# Reading an Antibody Interface on a HigA Antidote Protein, Edit by Edit

## The surface and the starting design

The surface covered by this antibody Fv is largely greasy. Helix residues V13, F18, P21, L22 and F70 of the target offer nonpolar contacts, with acidic E17 and basic R31 among them. Nearby loops present A23 and G65, whose backbones can take part in hydrogen bonds. The target is the HigA family addiction module antidote protein from Acetobacteraceae, the kind of protein that neutralizes a partner toxin in bacteria.

Target sequence: MTKPRIRTHPGEVLLEEFMRPLALSANALARDLAVPPNRITAIINPVAPRSITPDTALRLSRYFGTTPEFWMNLQAAHDLSKAQAESAERIAAEVQPRAA

Starting design, heavy and light variable domains: VH: EVQLVESGAEVKKPGASVKVSCKASGYGSSRAIIHWVRQAPGQRLEWMGWIMMRYGGRKYSQKFQDRVTITRDTSASTAYMELSSLRSEDTAIYYCARPRYDDSDSSYSYSFAALEYWGQGTLVTVSS VL: QSALTQPASVSGSPGQSITISCTGTSSNIGYSDYVSWFQQHPGKAPKLMLYDVSKRPSGVSSRFSGSKSGNTASLTISGLQAEDEADYYCSSLARSGTVVFGGGTKLTVL

Residues are numbered sequentially along each chain, not by an antibody numbering scheme.

In the starting design, heavy W50, M52, Y55 and F112 covered much of the nonpolar patch, and heavy Y108 hydrogen-bonded to target E17. Light Y31 and Y34 reached target backbone, while light L93 lay against L22. Light R95 sat close to target R31, a pairing of like charges.

Structures and outcomes here are all computed; nobody has measured whether these designs bind. Each design below carried one edit to the best design so far, which was replaced only when a design came out ahead.

## Heavy R58->K

Heavy R58, in CDR-H2, shared a backbone-to-backbone hydrogen bond with target F64, and its side chain hydrogen-bonded to the backbone of G65. The edit kept the positive charge but changed the group carrying it. This design came out behind in the prediction, so R58 stayed. The model did not settle on a reliable placement for K58, so its contacts cannot explain the result. Charge alone was apparently not a full substitute for arginine.

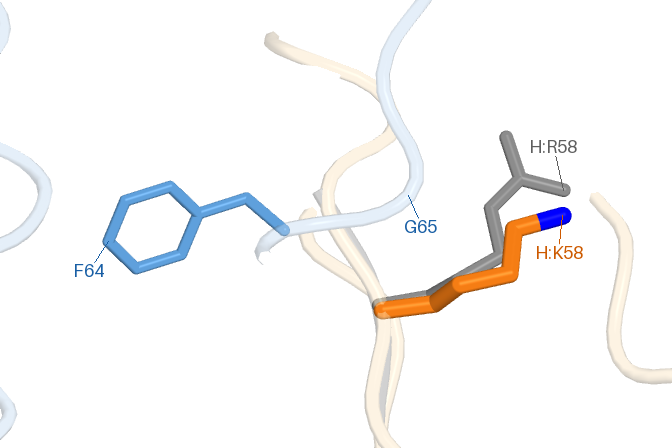
Heavy R58->K beside target residues F64 and G65, with the old side chain gray, the new one orange and the target blue. In every panel, a dashed line is a polar contact in that particular model; the description keeps to bonds found in a majority of the models.

## Heavy A113->G

Heavy A113, in CDR-H3, had no steady contact with the target. The edit removed its single methyl group. In the prediction the design came out level with the best design so far, and A113 was kept. G113 made no steady contact either, which fits a position with little direct part in the interface.

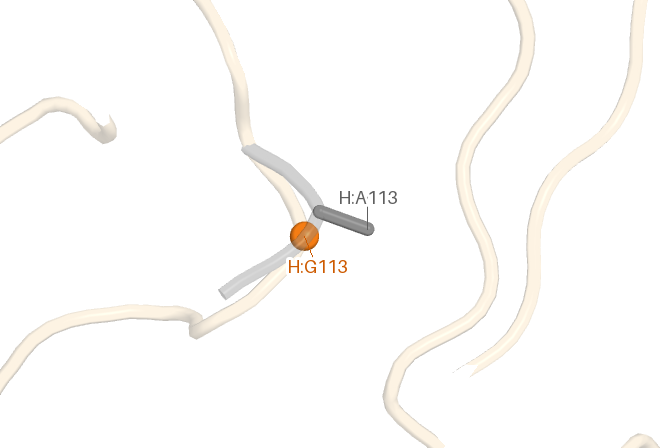
Heavy A113->G, with no target residue close enough to be drawn.

## Heavy G57->L

Heavy G57, in CDR-H2, only grazed target F18, F64, G65 and T66. Leucine put a sizeable nonpolar side chain where there had been none. The prediction placed this design behind, and G57 remained. No trustworthy position emerged for L57, so the contacts leave the cause open. One possibility is that the added bulk was hard to fit so near the target.

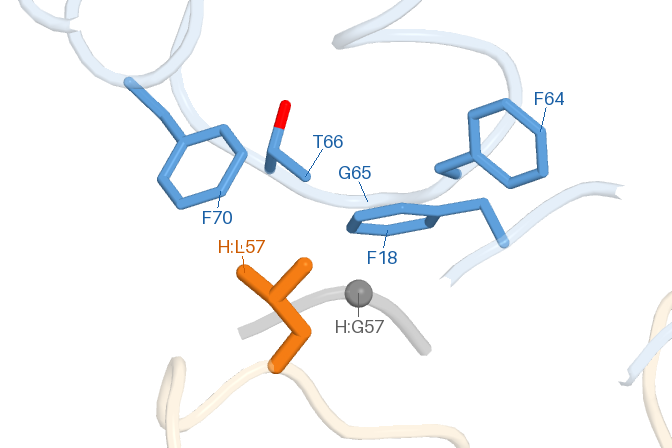
Heavy G57->L beside target residues F18, F64, G65, T66 and F70.

## Light G97->V

Light G97, in CDR-L3, made only slight contact with target L22. The edit added a compact, branched nonpolar side chain. This design came out far ahead in the prediction and became the best design so far, carrying V97 forward.

V97 lay against target L22, L24 and Y63, a good match of nonpolar surfaces. Other contacts shifted too: heavy R31 formed a salt bridge with E17, heavy I33 met P21, and heavy M52 reached L22. In exchange, heavy F112 lost P21, and light Y31 lost its hydrogen bonds to the backbones of L22 and A23. The gain probably reflects V97's nonpolar contacts, though the wider rearrangement may have contributed.

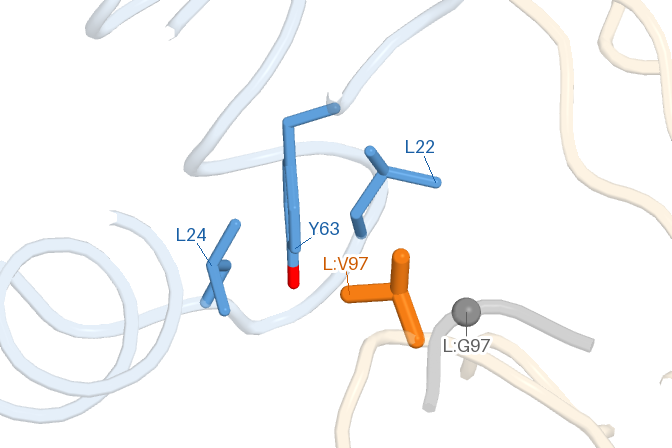
Light G97->V beside target residues L22, L24 and Y63.

## Heavy R31->P

Heavy R31, in CDR-H1, held a salt bridge with target E17. Proline has no charge to offer that acid. The design came out behind in the prediction, and R31 was retained. P31 merely brushed E17. A new hydrogen bond from the backbone of light S96 to target D32 did not make up the difference. Loss of the opposite charge facing E17 is the likely reason.

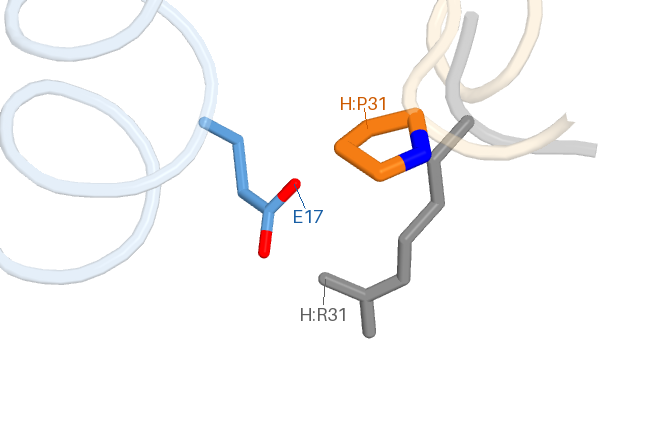
Heavy R31->P beside target residue E17.

## Heavy Y55->E

Heavy Y55, in CDR-H2, lay across target V13, E17, F18 and F70. The edit exchanged its broad aromatic ring for a smaller, negatively charged side chain. In the prediction this design fell far behind, and Y55 was kept. E55 still touched E17 and F18 but no longer covered V13 or F70, and its charge sat near the like charge of E17. The salt bridge between heavy R31 and E17 also disappeared. Lost aromatic surface and repulsion between acids probably both counted.

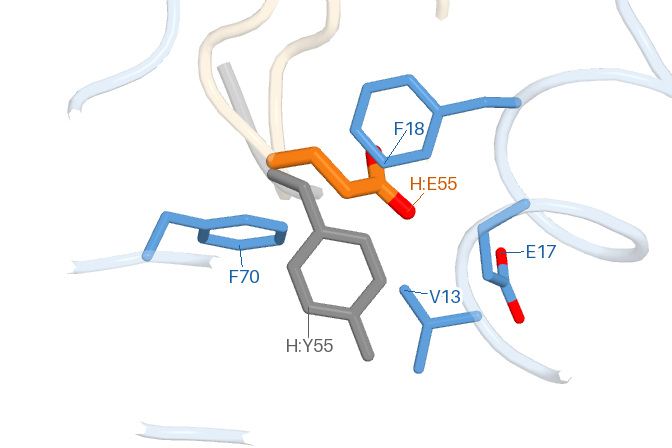
Heavy Y55->E beside target residues V13, E17, F18 and F70.

## Light S96->Y

Light S96, in CDR-L3, lightly touched target D32 and Y63. Tyrosine offered a much larger aromatic side chain beside V97. This design came out ahead in the prediction, and Y96 joined V97 in the best design so far. Y96 rested against D32, and its greater contact surface likely helped.

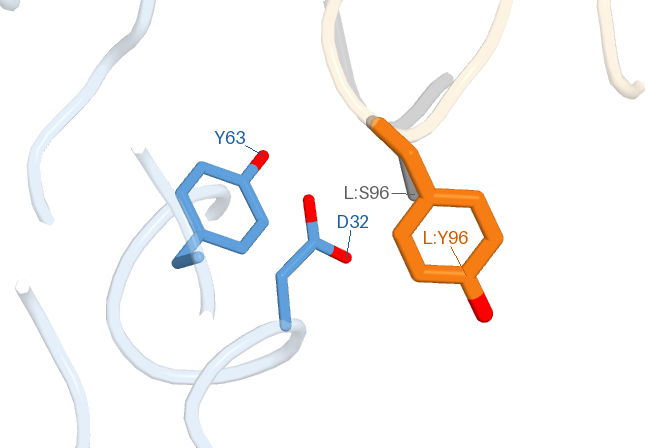
Light S96->Y beside target residues D32 and Y63.

## Light Y96->H

Light Y96 lay against target D32. Histidine kept an aromatic ring, but a smaller and more polar one. The two designs came out about even in the prediction, so Y96 stayed. H96 remained against D32 and added a hydrogen bond to it. That bond may simply have offset the loss of tyrosine's larger surface.

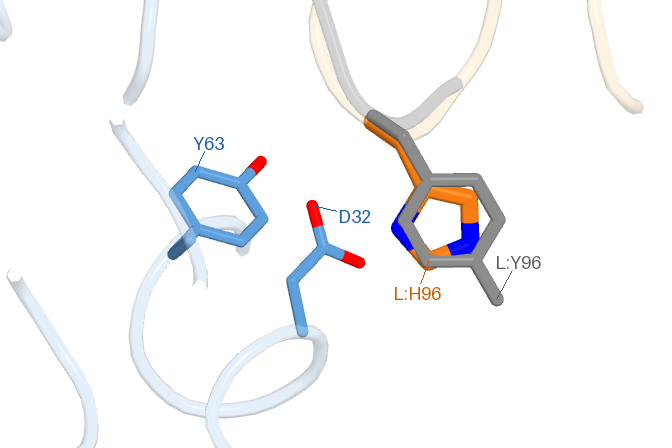
Light Y96->H beside target residues D32 and Y63.

## Heavy R58->V

In the best design so far, heavy R58 kept its backbone-to-backbone hydrogen bond with target F64, while the side-chain bond to G65 was no longer present. Valine removed the long, charged side chain. The prediction again put the edited design behind, and R58 held its place. V58 preserved the F64 bond, so the listed contacts do not account for the drop. The side chain of arginine seems to matter in some way they do not capture.

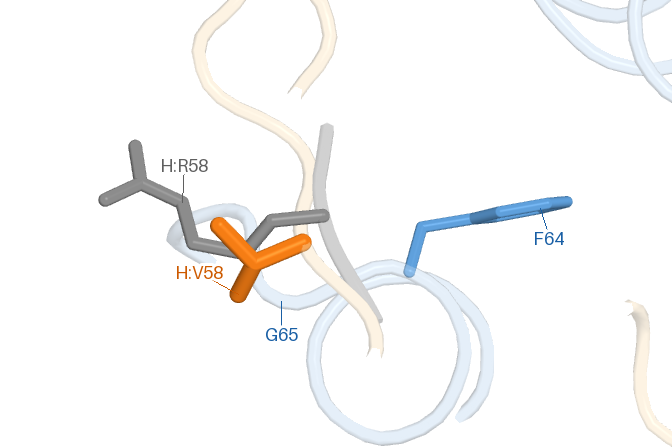
Heavy R58->V beside target residues F64 and G65.

## Light V97->M

Light V97 now lay against target L24 and Y63. Methionine is also nonpolar, but longer and more flexible. This design came out far behind in the prediction, leaving V97 in place. M97 touched L22 as well as L24 and Y63, so a fuller set of contacts did not bring a better result. The contacts do not show why; its extra length may have suited the site poorly.

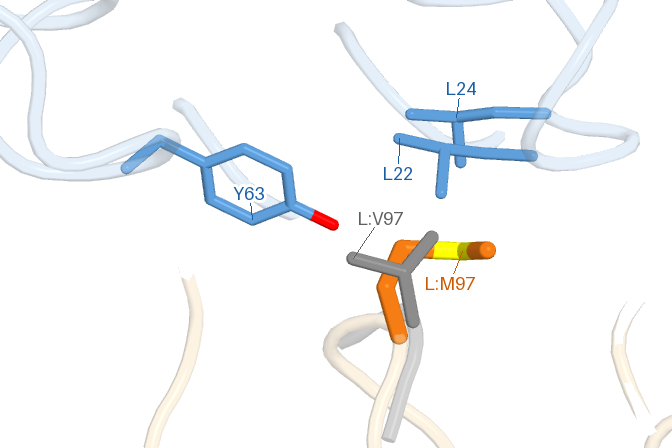
Light V97->M beside target residues L22, L24 and Y63.

## Light Y96->R

Light Y96 still rested against target D32. Arginine replaced the ring with a positive charge, which could in principle suit that acid. In the prediction the design came out roughly level, and Y96 was kept. R96 only skimmed D32 and Y63 and formed no salt bridge, while heavy K59 lost its contact with Y63. Why these losses cost so little is not clear from the contacts.

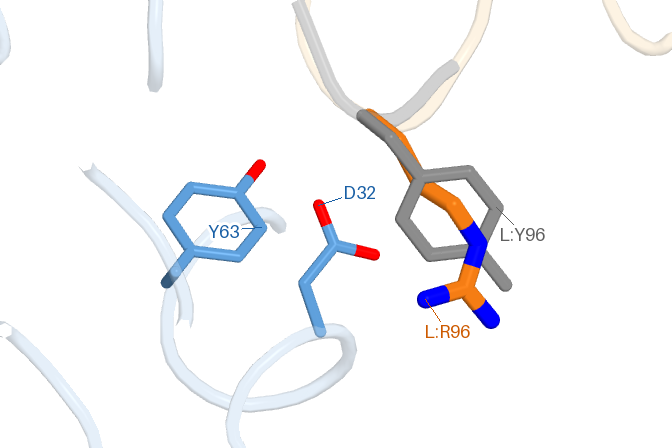
Light Y96->R beside target residues D32 and Y63.

## Heavy G57->Q

Heavy G57 continued to graze target F18, F64 and T66. Glutamine introduced a polar, uncharged side chain. The design came out far behind in the prediction, so glycine remained. Q57 had no dependable modelled placement. Polar character did not rescue a larger residue here, which again fits a limit on size.

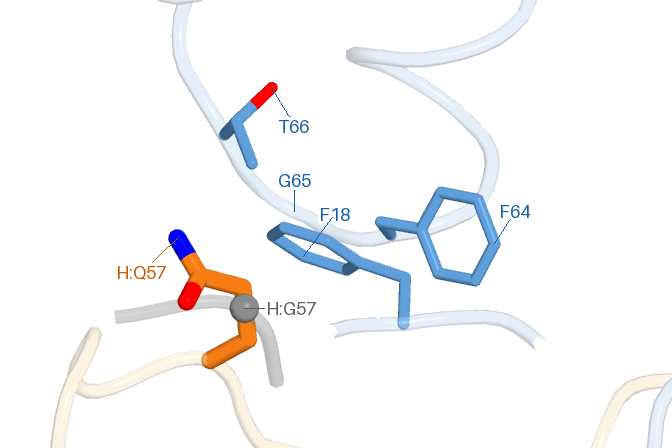
Heavy G57->Q beside target residues F18, F64, G65 and T66.

## Heavy S29->F

Heavy S29, in CDR-H1, had no steady target contact. Phenylalanine added a large aromatic ring. There was no real difference between the designs in the prediction, and S29 stayed. F29 found no steady contact either, so the ring probably lay beyond useful reach of the target.

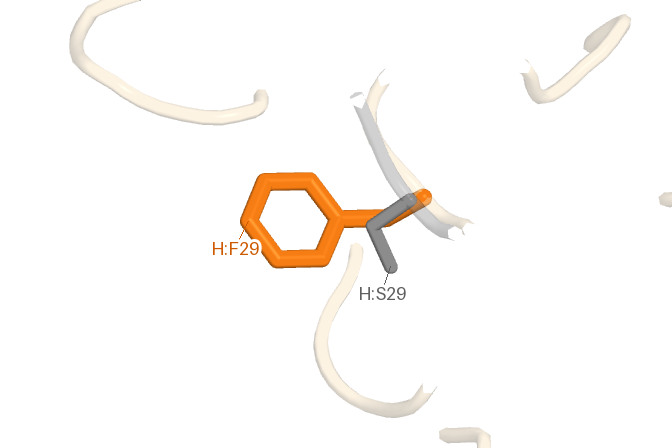
Heavy S29->F, with no target residue close enough to be drawn.

## Heavy R54->K

Heavy R54, in CDR-H2, formed a salt bridge with target E17. Lysine kept the positive charge. In the prediction this design matched the best design so far, without displacing it. K54 held the salt bridge and also lay against E17, although heavy Y110 lost its contact with P21. Retaining the charge opposite E17 likely explains the even result.

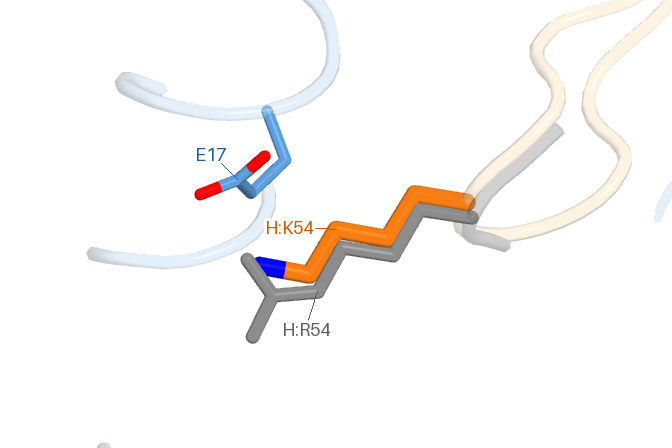
Heavy R54->K beside target residue E17.

## Light V97->Y

Light V97 lay against target L24 and Y63. Tyrosine brought a bulky aromatic ring with a polar hydroxyl group. The prediction set this design far behind, and V97 was kept. Y97 met L22 and L24 and hydrogen-bonded to the backbone of A23, but lost Y63. The new bond was evidently not enough, and excess size is a plausible cause.

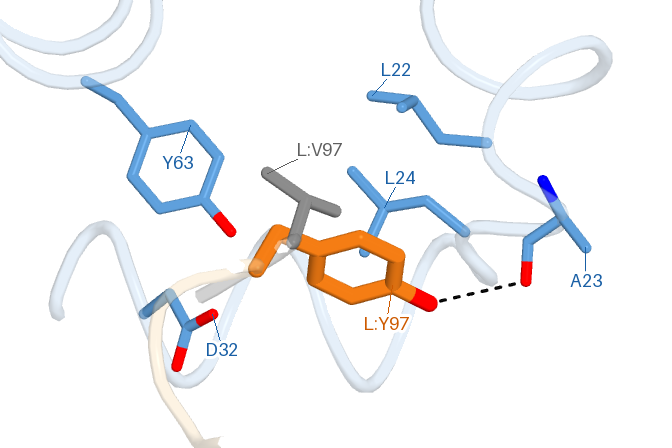
Light V97->Y beside target residues L22, A23, L24, D32 and Y63.

## Heavy G57->R

Heavy G57 had only light contact with target F18, F64 and T66. Arginine added a long, positively charged side chain. This design, too, came out far behind in the prediction, and G57 stayed. The model gave no reliable position for R57. Bulk is the feature shared by leucine, glutamine and arginine, so it remains the simplest suspect.

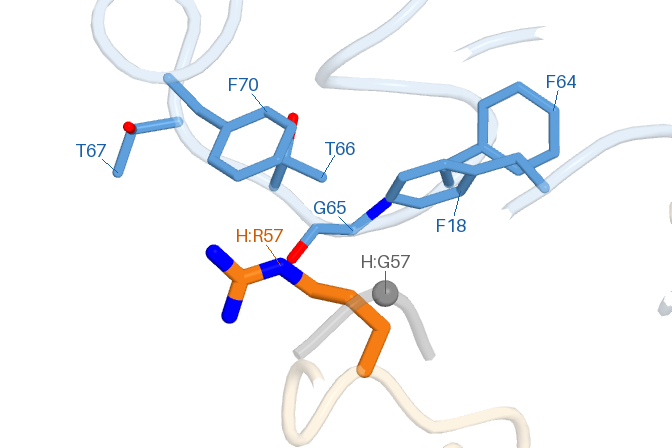
Heavy G57->R beside target residues F18, F64, G65, T66, T67 and F70.

## Light L93->K

Light L93, in CDR-L3, by now made only passing contact with target L22 and A23. Lysine exchanged its nonpolar side chain for a longer one ending in a positive charge. The design came out ahead in the prediction and became the best design so far, with K93 added to Y96 and V97. The K93 side chain hydrogen-bonded to the backbones of L22 and A23, and heavy I33 gained contact with L22. Those polar bonds are the likely source of the improvement.

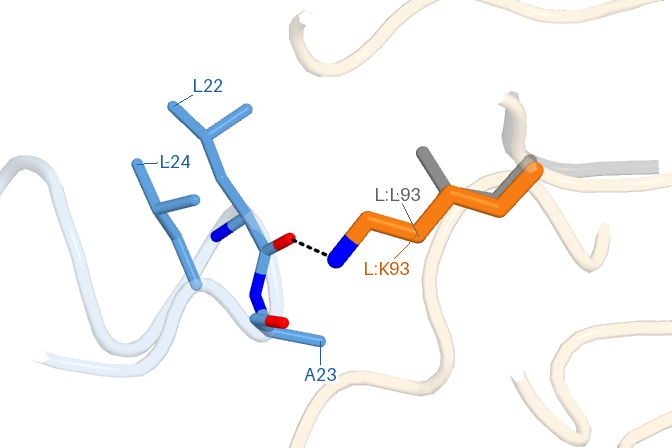
Light L93->K beside target residues L22, A23 and L24.

## The final design

The overall best design carried three light-chain edits, L93->K, S96->Y and G97->V, and came out far ahead of the starting design in the prediction.

Final design, heavy and light variable domains: VH: EVQLVESGAEVKKPGASVKVSCKASGYGSSRAIIHWVRQAPGQRLEWMGWIMMRYGGRKYSQKFQDRVTITRDTSASTAYMELSSLRSEDTAIYYCARPRYDDSDSSYSYSFAALEYWGQGTLVTVSS VL: QSALTQPASVSGSPGQSITISCTGTSSNIGYSDYVSWFQQHPGKAPKLMLYDVSKRPSGVSSRFSGSKSGNTASLTISGLQAEDEADYYCSSKARYVTVVFGGGTKLTVL

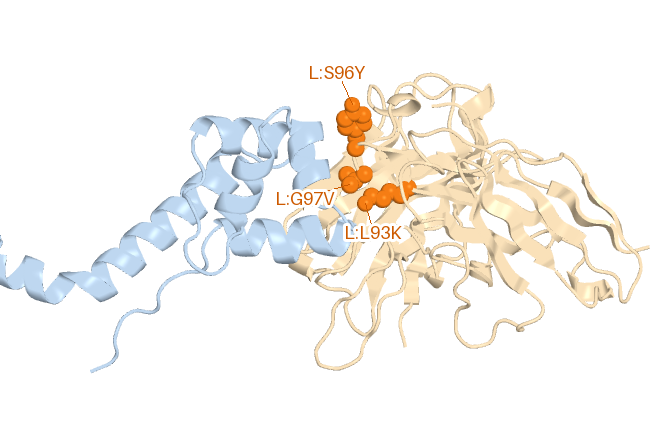
The whole final complex, with the target pale blue, the binder pale orange and the side chains that differ from the start shown as orange spheres.

## What this target wants from a binder

The predictions favored a nonpolar core with well-placed charges around it. Heavy Y55 anchored that core across V13, F18 and F70, and an acidic replacement fared badly. Heavy W50, M52, I33 and F112 also met the greasy patch, but they were never edited, so their individual worth remains untested.

Around E17, the predictions favored positive charge. Heavy R54 could become lysine without loss, while replacing heavy R31 with proline was unfavorable. A negative charge nearby is best avoided.

In CDR-L3, light position 97 favored valine: glycine, methionine and tyrosine all did worse, which suggests a compact nonpolar side chain. Position 96 was more forgiving, with tyrosine, histidine and arginine about equal and tyrosine ahead of serine. At position 93, lysine was favored over leucine, probably because it could bond to exposed backbone at L22 and A23.

In CDR-H2, the predictions favored keeping glycine at heavy 57 and arginine at heavy 58. Every larger residue tried at 57 lost ground, and neither lysine nor valine replaced R58 successfully, for reasons the contacts leave unsettled. Heavy positions 29 and 113 gave little return from the single edit tried at each. Light R95 formed a salt bridge with D32 in the final design but still sat near the like charge of R31, a compromise that no edit tested.